The starting design was a nanobody directed against a secreted protein from Xanthomonas.

Target sequence: MKLAVSLATLLLSSGASAFGSVVPTQFVGHWAGSPDACDSDADDLVLRVGASHISYWQSEGPIRAVVSRGQNEFALIAELTGEGETWLATARFTLSADGQRLVDSTSVPGQETVRYRCPVAGDTRPN

Starting nanobody sequence: DVQLQASGGGSVQAGGSLRLSCVASQNIFRYFTVGWYRQVPGSQRERVALIRGSRTEYAGSVEGRFTISRDNAKNSIYLQMNNLKPEDSAVYYCRALRNTVYWGQGTQVTVSS

Backbone model:
């Protein structure tokens, strides 16, 4: 009697676009308006993208929805608060192939904002 | 979609004054970081002045000569430019920023000696 031990490897293909409220890790980080602005307190293009939270210069809030397409593109809906107001905001970003530039393509064509990835800080920061 | 329309450029003699205006298509300037940038051919666009929250900031080359202001009731920002110098000649752009950045079209300022 031959007993065949079959290891069935179930490949769950989820090649479709992801939907949720968690940002894929390649987009997470500290982004600046120029490569030398990462240590500047005057960078009004500063963007901190967390897994479920986004922080602009004058507004921040929870990310409510994320749609990603491939490895380089994502869109989000966030509930932003700033200057005494709360609103639903949308944003659309494209990541460069080397992961060092984040292009904000939410505005009209030809007015895209390019942000640059900042180095990860070597020390722990308070909240 | 937000659109910005800048105006008030022109030609003026050195020592003269101009006032730039930028009008938004929506009631947005109250909640935005707003400012003026300028560009000469062959150079990157440089910050001239901005309002962030309750603070104003100026490039060192224009401080004391230029004044940025905001009129939220008119959805407008202004740049009063006094004691103009030939090096102030550039295309001037208004910018509004909240989560997305919006630019106005440029308005030419030319200062003759």
């Amino acid at each position: 009697m031959k007993l065949a031990v079959s290891l069935a490897t179930l490949l769950l293909s989820s090649g479709a676009s992801a939907f949720g409220s968690v940002v894929p890790t390649q987009f997470v980080g500290h982004w600046a308006g120029s490569p030398d602005a990462c240590d500047s307190d005057a960078d009004d293009l500063v963007l901190r993208v967390g897994a479920s939270h986004i922080s602009y210069w004058q507004s921040e809030g929870p990310i409510r929805a994320v749609v990603s397409r491939g490895q380089n593109e994502f869109a989000l809906i966030a509930e932003l608060t700033g200057e005494g107001e709360t609103w639903l905001a949308t944003a659309r970003f494209t990541l460069s192939a080397d992961g060092q530039r984040l292009v904000d393509s939410t505005s009209v064509p030809g007015q895209e904002t390019v942000r640059y990835r900042c180095p990860v800080a070597g020390d722990t920061r308070p909240n | 979609d937000v659109q910005l329309q800048a105006s008030g450029g022109g030609s003026v003699q050195a020592g003269g004054s101009l006032r730039l205006s930028c009008v938004a298509s929506q009631n947005i300037f109250r909640y935005f970081t707003v400012g003026w940038y300028r560009q000469v051919p062959g150079s990157q666009r440089e910050r001239v002045a901005l309002i962030r929250g309750s603070r104003t900031e100026y490039a060192g080359s224009v401080e004391g000569r230029f004044t940025i202001s905001r009129d939220n009731a008119k959805n407008s920002i202004y740049l009063q430019m006094n004691n103009l110098k030939p090096e102030d000649s550039a295309v001037y752009y208004c910018r509004a920023l909240r989560n997305t950045v919006y630019w106005g079209q440029g308005t030419q300022v030319t200062v003759s000696s």

Residues are numbered sequentially along each chain, without an antibody numbering scheme. All structures were predicted, and all effects on binding were assessed from those models, not measured.

The nanobody met the target largely through CDR3. Binder Arg95 and framework Arg47 formed salt bridges with target Asp44, against which Leu97 also lay, and Arg47 hydrogen-bonded to the backbone of target Ala42. Further along CDR3, Arg98 rested on target Trp87, Asn99 lay against target Tyr56 and Leu80 while bonding to the Thr90 backbone, and Thr100 met target Thr106 and Ser107. Binder Tyr31 in CDR1 touched target Glu85, Arg52 in CDR2 leaned on target Trp57, and the backbone of framework Trp103 bonded to target Gln111. Each trial mutated the binder and was compared with the baseline, the best design up to that point.

## Trial 1: positions 32 and 97

Phe32→Pro/Leu97→Asn improved predicted binding and became the baseline. In CDR1, Phe32 had made no lasting contact, whereas proline lay against target Gln58. In CDR3, Asn97 replaced leucine's nonpolar contact with hydrogen bonds to target Asp44 and its backbone, a plausible fit beside a carboxylate. Binder Thr33 also bonded to Asp44, and Arg30 displaced Tyr31 at target Glu85, forming a salt bridge. Either mutation could have produced the gain.

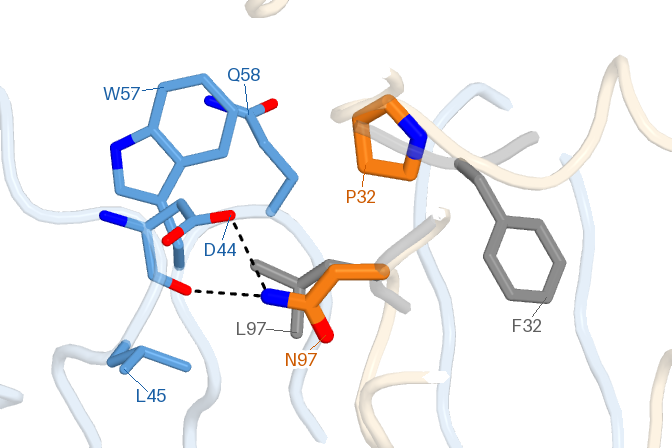
Phe32→Pro/Leu97→Asn beside target Asp44, Leu45, Trp57 and Gln58, with old side chains gray, new ones orange and target residues blue. These views use one predicted model apiece and draw its polar contacts as dashes; only those that persist from model to model count as bonds in the text.

## Trial 2: positions 52 and 97

Arg52→Gly/Asn97→Thr gave a much poorer predicted binder. Arg52 had rested against target Ala42 and Trp57, but glycine only grazed Trp57 and Gln58. Thr97 kept none of asparagine's bonds to target Asp44, and binder Thr33 lost its bond there too, although Arg47 gained a salt bridge. Leaving the Trp57 ring without a side chain to meet it may have contributed.

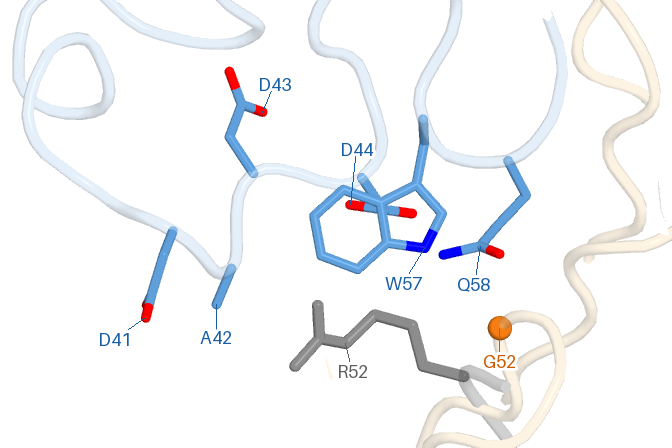
Arg52→Gly near target Ala42, Asp44, Trp57 and Gln58.

## Trial 3: positions 98 and 102

With Arg98→Asn/Tyr102→Trp, predicted binding was greatly reduced. In the baseline, these CDR3 residues had lain against target Trp87 and Ser107, respectively. The mutant could not be placed reliably on the target, so its contacts are unknown. Arginine's long, flat-ended cation suits an indole ring, and the short, neutral asparagine may have been an inadequate substitute.

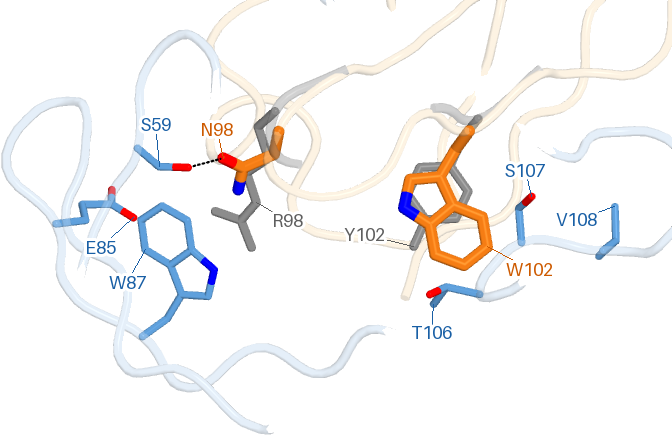
Arg98→Asn/Tyr102→Trp with target Glu85, Trp87 and Ser107.

## Trial 4: positions 52 and 53

Arg52→Gly/Gly53→Arg underperformed by a wide margin in silico. Shifting the arginine one place along CDR2 removed the contacts of position 52 with target Ala42 and Trp57. Where Gly53 had brushed Trp57, Arg53 reached target Glu83 instead. Binder Thr33 also lost its bond to target Asp44. Apparently the new contact was no substitute for covering Trp57.

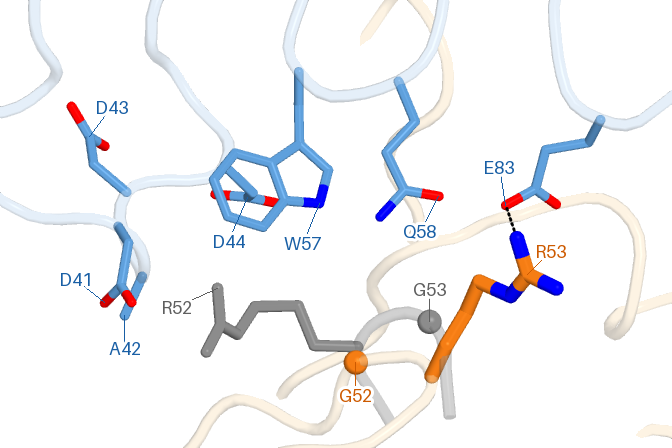
Arg52→Gly/Gly53→Arg among target Ala42, Trp57, Gln58 and Glu83.

## Trial 5: positions 97 and 98

Asn97→Gly/Arg98→Thr was far less likely to bind, by the model. The mutations removed the amide that had bonded to target Asp44 and the arginine that had covered target Trp87, and no dependable arrangement of the complex emerged. Threonine offers an aromatic ring neither reach nor charge, although this trial could not separate the two changes.

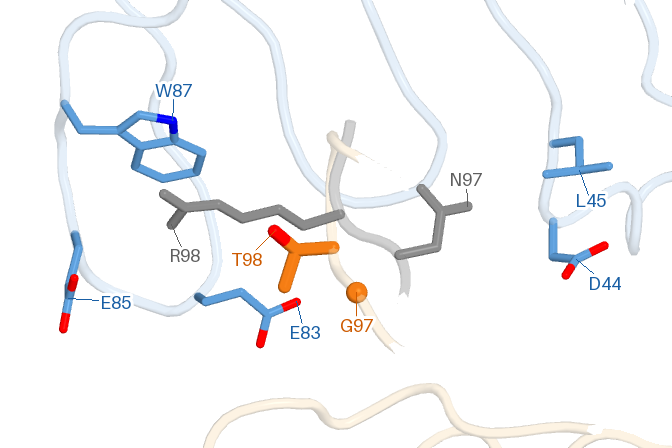
Asn97→Gly/Arg98→Thr near target Asp44, Glu85 and Trp87.

## Trial 6: positions 32 and 99

Predicted binding was reduced by Pro32→Asn/Asn99→Tyr. Tyr99 kept asparagine's contacts with target Tyr56 and Leu80, added Ala89 and bonded to the Thr90 backbone. Asn32, however, only skimmed target Gln58, where proline had sat firmly, and Glu83. Its neighbor Thr33 left target Asp44, and Arg30 lay less closely against target Glu85. Losing proline's rigidity may have unsettled CDR1 enough to outweigh the added CDR3 contacts.

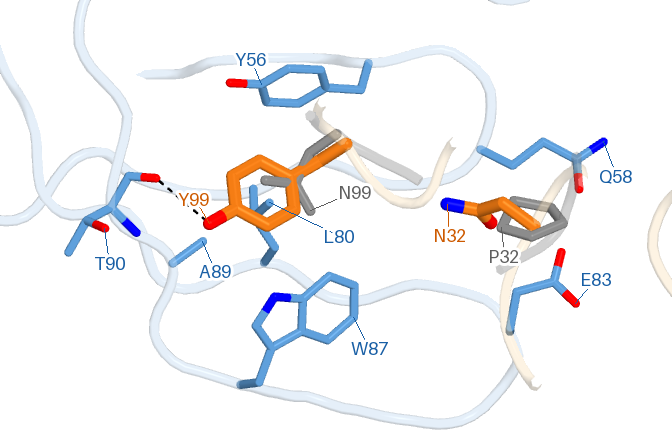
Pro32→Asn/Asn99→Tyr with target Tyr56, Gln58, Leu80, Ala89 and Thr90.

## Trial 7: positions 32 and 100

Pro32→Tyr/Thr100→Asn was a poorer predicted binder. Despite its size, Tyr32 made only glancing contact with target Gln58, and Asn100 remained as loosely associated with target Thr106 and Ser107 as threonine had been. CDR1 rearranged: Tyr31 replaced Arg30 at target Glu85, forfeiting the salt bridge, and Thr33 switched its bond from target Asp44 to Gln58. Framework Tyr37 gained a bond to Asp44. The pattern again suggested that proline helped position CDR1.

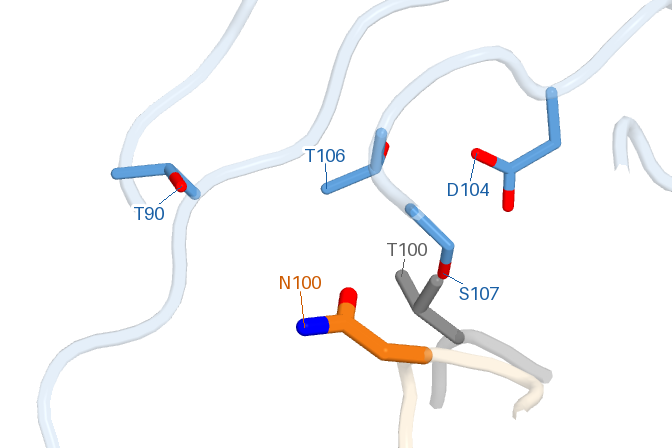
Thr100→Asn beside target Thr90, Asp104, Thr106 and Ser107.

## Trial 8: positions 95 and 98

Arg95→Ile/Arg98→Trp sharply reduced predicted binding. The baseline had used Arg95 for a salt bridge with target Asp44 and Arg98 to cover target Trp87. With both replaced, the model left the nanobody's position uncertain. Stripping positive charge from a loop facing an acidic surface is a likely cause, and the bulk of tryptophan did not rescue the design.

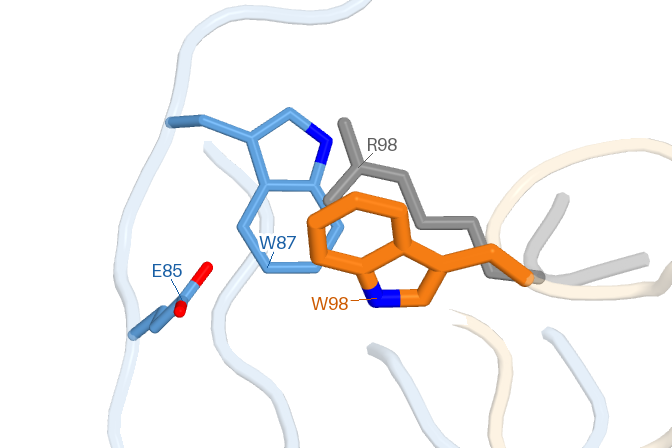
Arg98→Trp next to target Glu85 and Trp87.

## Trial 9: positions 97 and 98

Asn97→Gly/Arg98→Ala underperformed heavily in silico. The side chains that had engaged target Asp44 and Trp87 were cut back to almost nothing, and no trustworthy complex was obtained. Alanine thus fared like threonine in trial 5, consistent with a need for length and charge at position 98, though both trials also introduced Gly97.

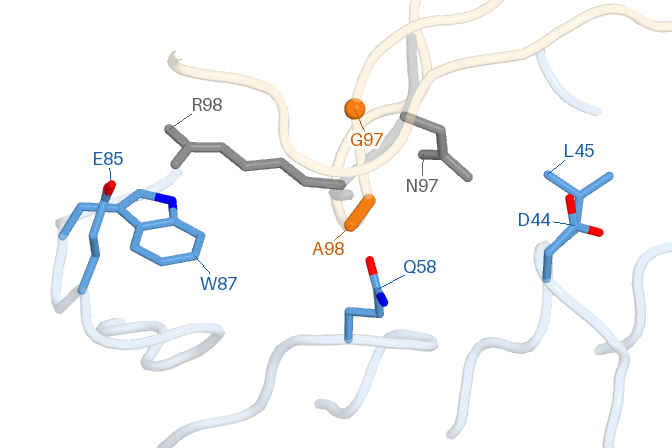
Asn97→Gly/Arg98→Ala near target Asp44, Gln58, Glu85 and Trp87.

## Trial 10: positions 33 and 97

Thr33→Ala/Asn97→Gly outperformed the baseline in silico and replaced it. Both positions gave up hydrogen bonds to target Asp44: Ala33 lay against target Trp57 instead, and Gly97 made no persistent contact. Framework Tyr37 now bonded to Asp44 and met target Leu45, while Arg47 regained its bond to the target Ala42 backbone. The smaller side chains may have let the framework settle closer. Since Gly97 was tolerated here, the losses in trials 5 and 9 pointed more toward the replacement of Arg98.

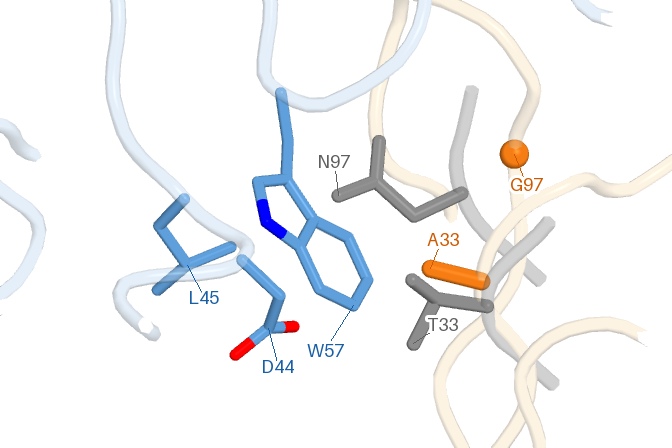
Thr33→Ala/Asn97→Gly with target Asp44, Leu45 and Trp57.

## Trial 11: positions 32 and 98

Pro32→Leu/Arg98→Glu produced a far poorer predicted binder. In the new baseline, Pro32 touched target Gln58 and Glu83, while Arg98 lay on target Trp87, formed a salt bridge with Glu85 and bonded through its backbone to Ser59. The mutant had no well-defined placement. Glutamate would be expected to repel Glu85, and losing the proline may have added to the cost.

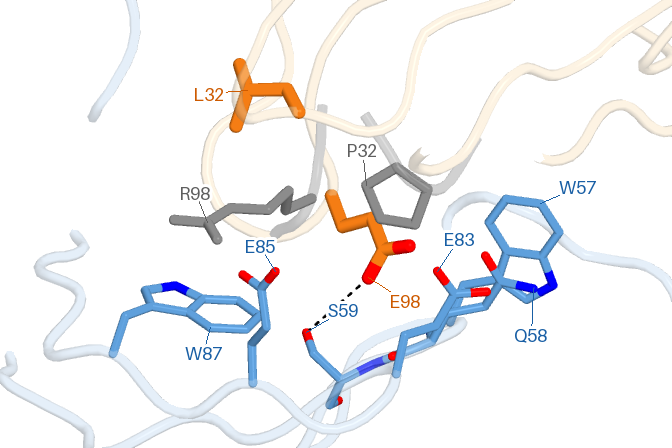
Pro32→Leu/Arg98→Glu among target Gln58, Ser59, Glu83, Glu85 and Trp87.

## Trial 12: positions 98 and 101

By the model, Arg98→Pro/Val101→Arg was much less likely to bind. Arg98 had engaged target Ser59, Glu85 and Trp87, and Val101 had made a hydrophobic contact with target Leu45. The mutant could not be docked with any certainty. Proline removes the charge and constrains the CDR3 backbone, while arginine is a poor partner for leucine, so either change could have been harmful.

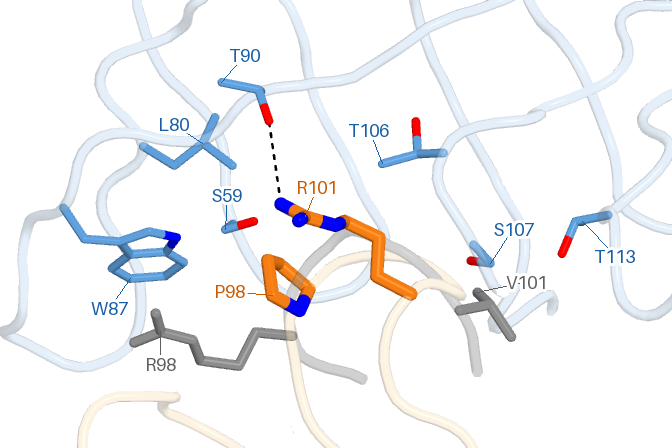
Arg98→Pro/Val101→Arg near target Ser59, Leu80, Trp87 and Thr113.

## Trial 13: positions 33 and 50

Predicted binding fell steeply with Ala33→Gly/Leu50→Pro. Ala33 had rested on target Trp57, and Leu50 of CDR2 on target Asp44, but their replacements made only faint contact. Binder Tyr37 lost target Leu45, although Arg47 and Arg52 gained contacts with target Asp44 and Asp41, respectively. The missing methyl group probably loosened the fit, and proline may have distorted the strand entering CDR2.

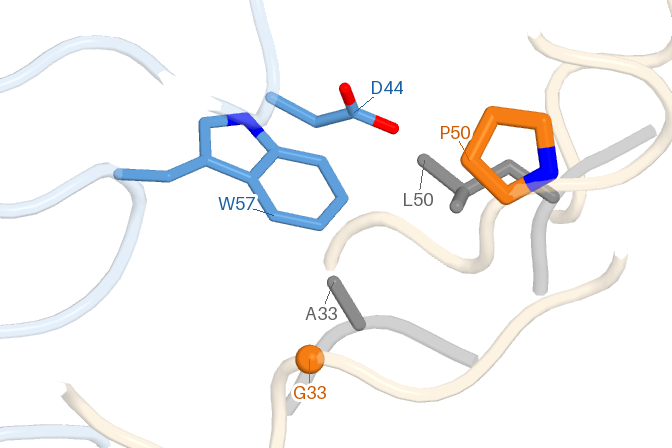
Ala33→Gly/Leu50→Pro beside target Asp44 and Trp57.

## Trial 14: positions 99 and 101

Asn99→His/Val101→Leu underperformed in silico. His99 preserved asparagine's contacts with target Tyr56 and Leu80 and its bond to Trp87, and added Ala89 and a bond to the Thr90 backbone. Leu101, however, merely brushed target Leu45, against which valine had fitted. Binder Tyr37 also lost Leu45, and Arg95 lost its bond to the target Asp44 backbone. Leucine's shape may have suited this spot less well, or the larger histidine may have shifted the loop.

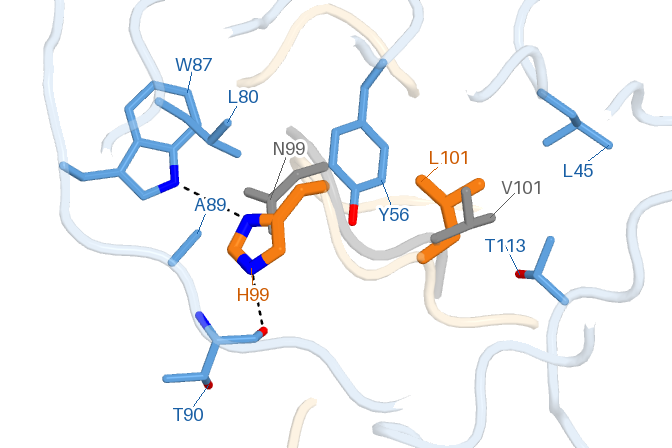
Asn99→His/Val101→Leu with target Leu45, Tyr56, Leu80, Trp87 and Thr90.

## Trial 15: positions 52 and 101

Arg52→Thr/Val101→Ile was a better predicted binder and was carried forward as the baseline. Thr52 maintained the contact with target Trp57, suggesting that this position needed a side chain but not necessarily a charge. Ile101 stayed against target Leu45, retaining valine's β-branch with slightly more hydrophobic surface. Binder Thr100 and Tyr102 lost contact with target Thr106 and Ser107, respectively. With no new partners appearing, the contacts did not explain the gain.

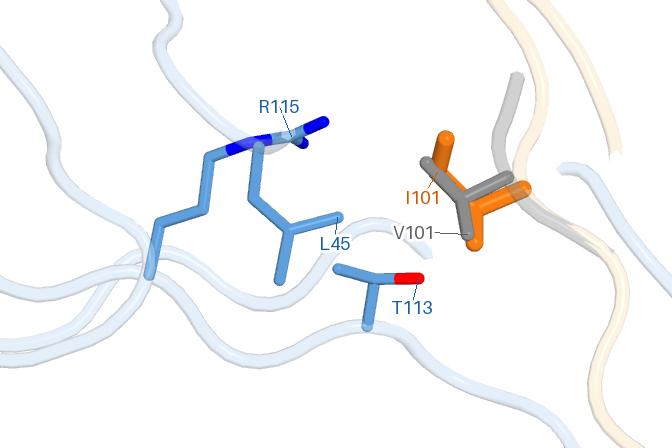
Val101→Ile next to target Leu45, Thr113 and Arg115.

## Trial 16: positions 29 and 102

Phe29→Ser/Tyr102→Phe left predicted binding essentially unchanged, and the baseline was retained. Neither phenylalanine nor serine at CDR1 position 29 engaged the target. Tyr102 had no stable contact either, and phenylalanine only grazed target Ser107, so the hydroxyl appeared dispensable.

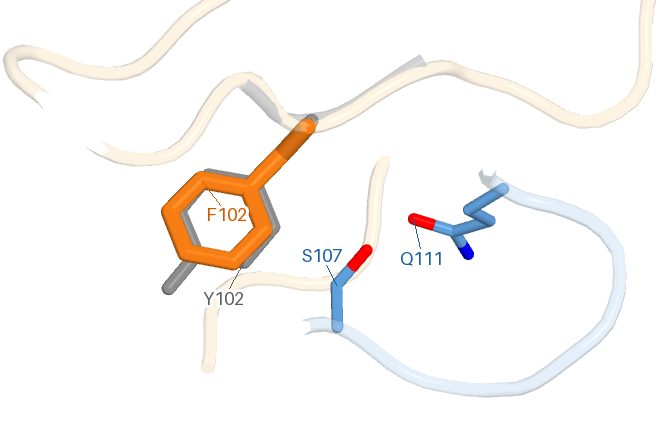
Tyr102→Phe near target Ser107 and Gln111.

## Trial 17: positions 29 and 55

Phe29→Ser/Arg55→Lys was about as likely to bind as the baseline, by the model, and was not adopted. Neither position made sustained contact before or after mutation, and the CDR2 change conserved the charge. Binder Tyr102 returned to target Ser107 without evident benefit.

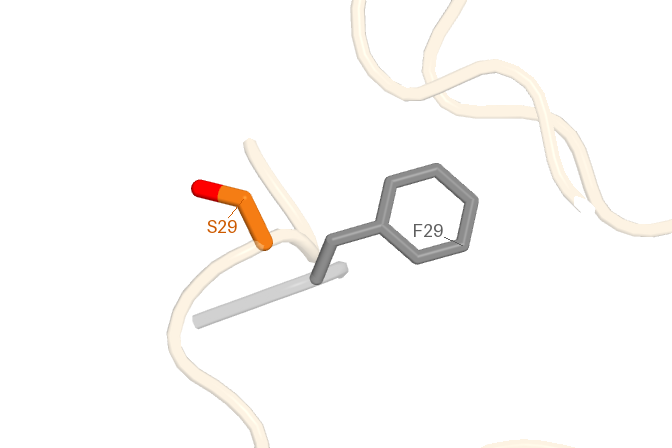
Phe29→Ser, with no target residue close enough to be drawn.

## Trial 18: positions 34 and 102

Val34→Leu/Tyr102→Phe performed on a par with the baseline in silico and was set aside. Position 34 in CDR1 stayed clear of the target with either hydrophobic side chain. Phe102 again lightly touched target Ser107, where tyrosine had made no regular contact.

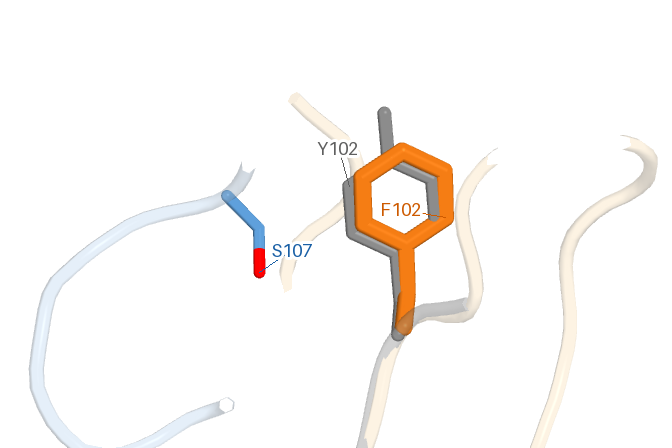
Tyr102→Phe beside target Ser107.

## Trial 19: positions 54 and 102

Predicted binding was much the same with Ser54→Asp/Tyr102→Phe, so the baseline stood. Like serine, Asp54 in CDR2 did not engage the target, which probably explains why a negative charge was tolerated there. Phe102 made only marginal contact with target Ser107 and Gln111.

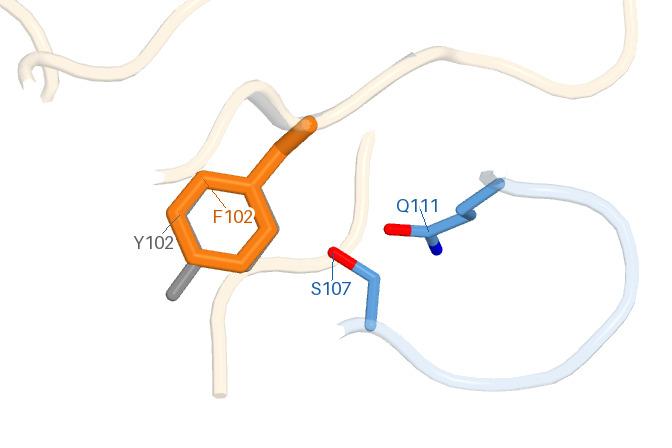
Tyr102→Phe with target Ser107 and Gln111.

## The resulting design

The best design overall came from trial 15 and carried Phe32→Pro/Thr33→Ala/Arg52→Thr/Leu97→Gly/Val101→Ile. It was a far better predicted binder than the starting nanobody, and its interface was modelled with confidence.

Final nanobody sequence: DVQLQASGGGSVQAGGSLRLSCVASQNIFRYPAVGWYRQVPGSQRERVALITGSRTEYAGSVEGRFTISRDNAKNSIYLQMNNLKPEDSAVYYCRAGRNTIYWGQGTQVTVSS

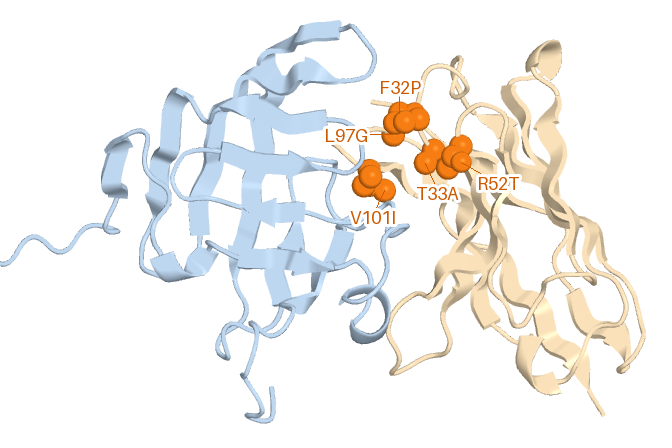
The whole final complex, with the target pale blue, the binder pale orange and the side chains that differ from the start shown as orange spheres.

The predictions favor a binder that meets this target's acidic residues with arginines and its exposed aromatic and aliphatic residues with compact side chains. Target Asp44 was the polar hub, forming salt bridges with binder Arg47 and Arg95, bonding to Tyr37 and lying against Leu50. Binder Arg98 paired with target Glu85 while covering Trp87. Every design that replaced it lost a reliable predicted complex, although each also carried a second mutation.

Around target Trp57 and Gln58, the models favor a rigid proline at binder position 32, alanine at 33 and a modest side chain such as threonine at 52. Position 97 can be as small as glycine. Target Leu45 appears best served by a β-branched hydrophobic residue at 101, supported by framework Tyr37 and Trp103. Asparagine suffices at 99, against target Tyr56, Leu80 and Trp87, as designs with larger rings there added contacts yet fared worse.

The predictions argue against removing or reversing the CDR3 positive charges, replacing Pro32, or introducing glycine at 33 or 52 or proline at 50, with the caveat that all these changes were tested in pairs. The substitutions tried at 29, 34, 54 and 55, and phenylalanine at 102, lay outside the main contacts and made little difference to predicted binding.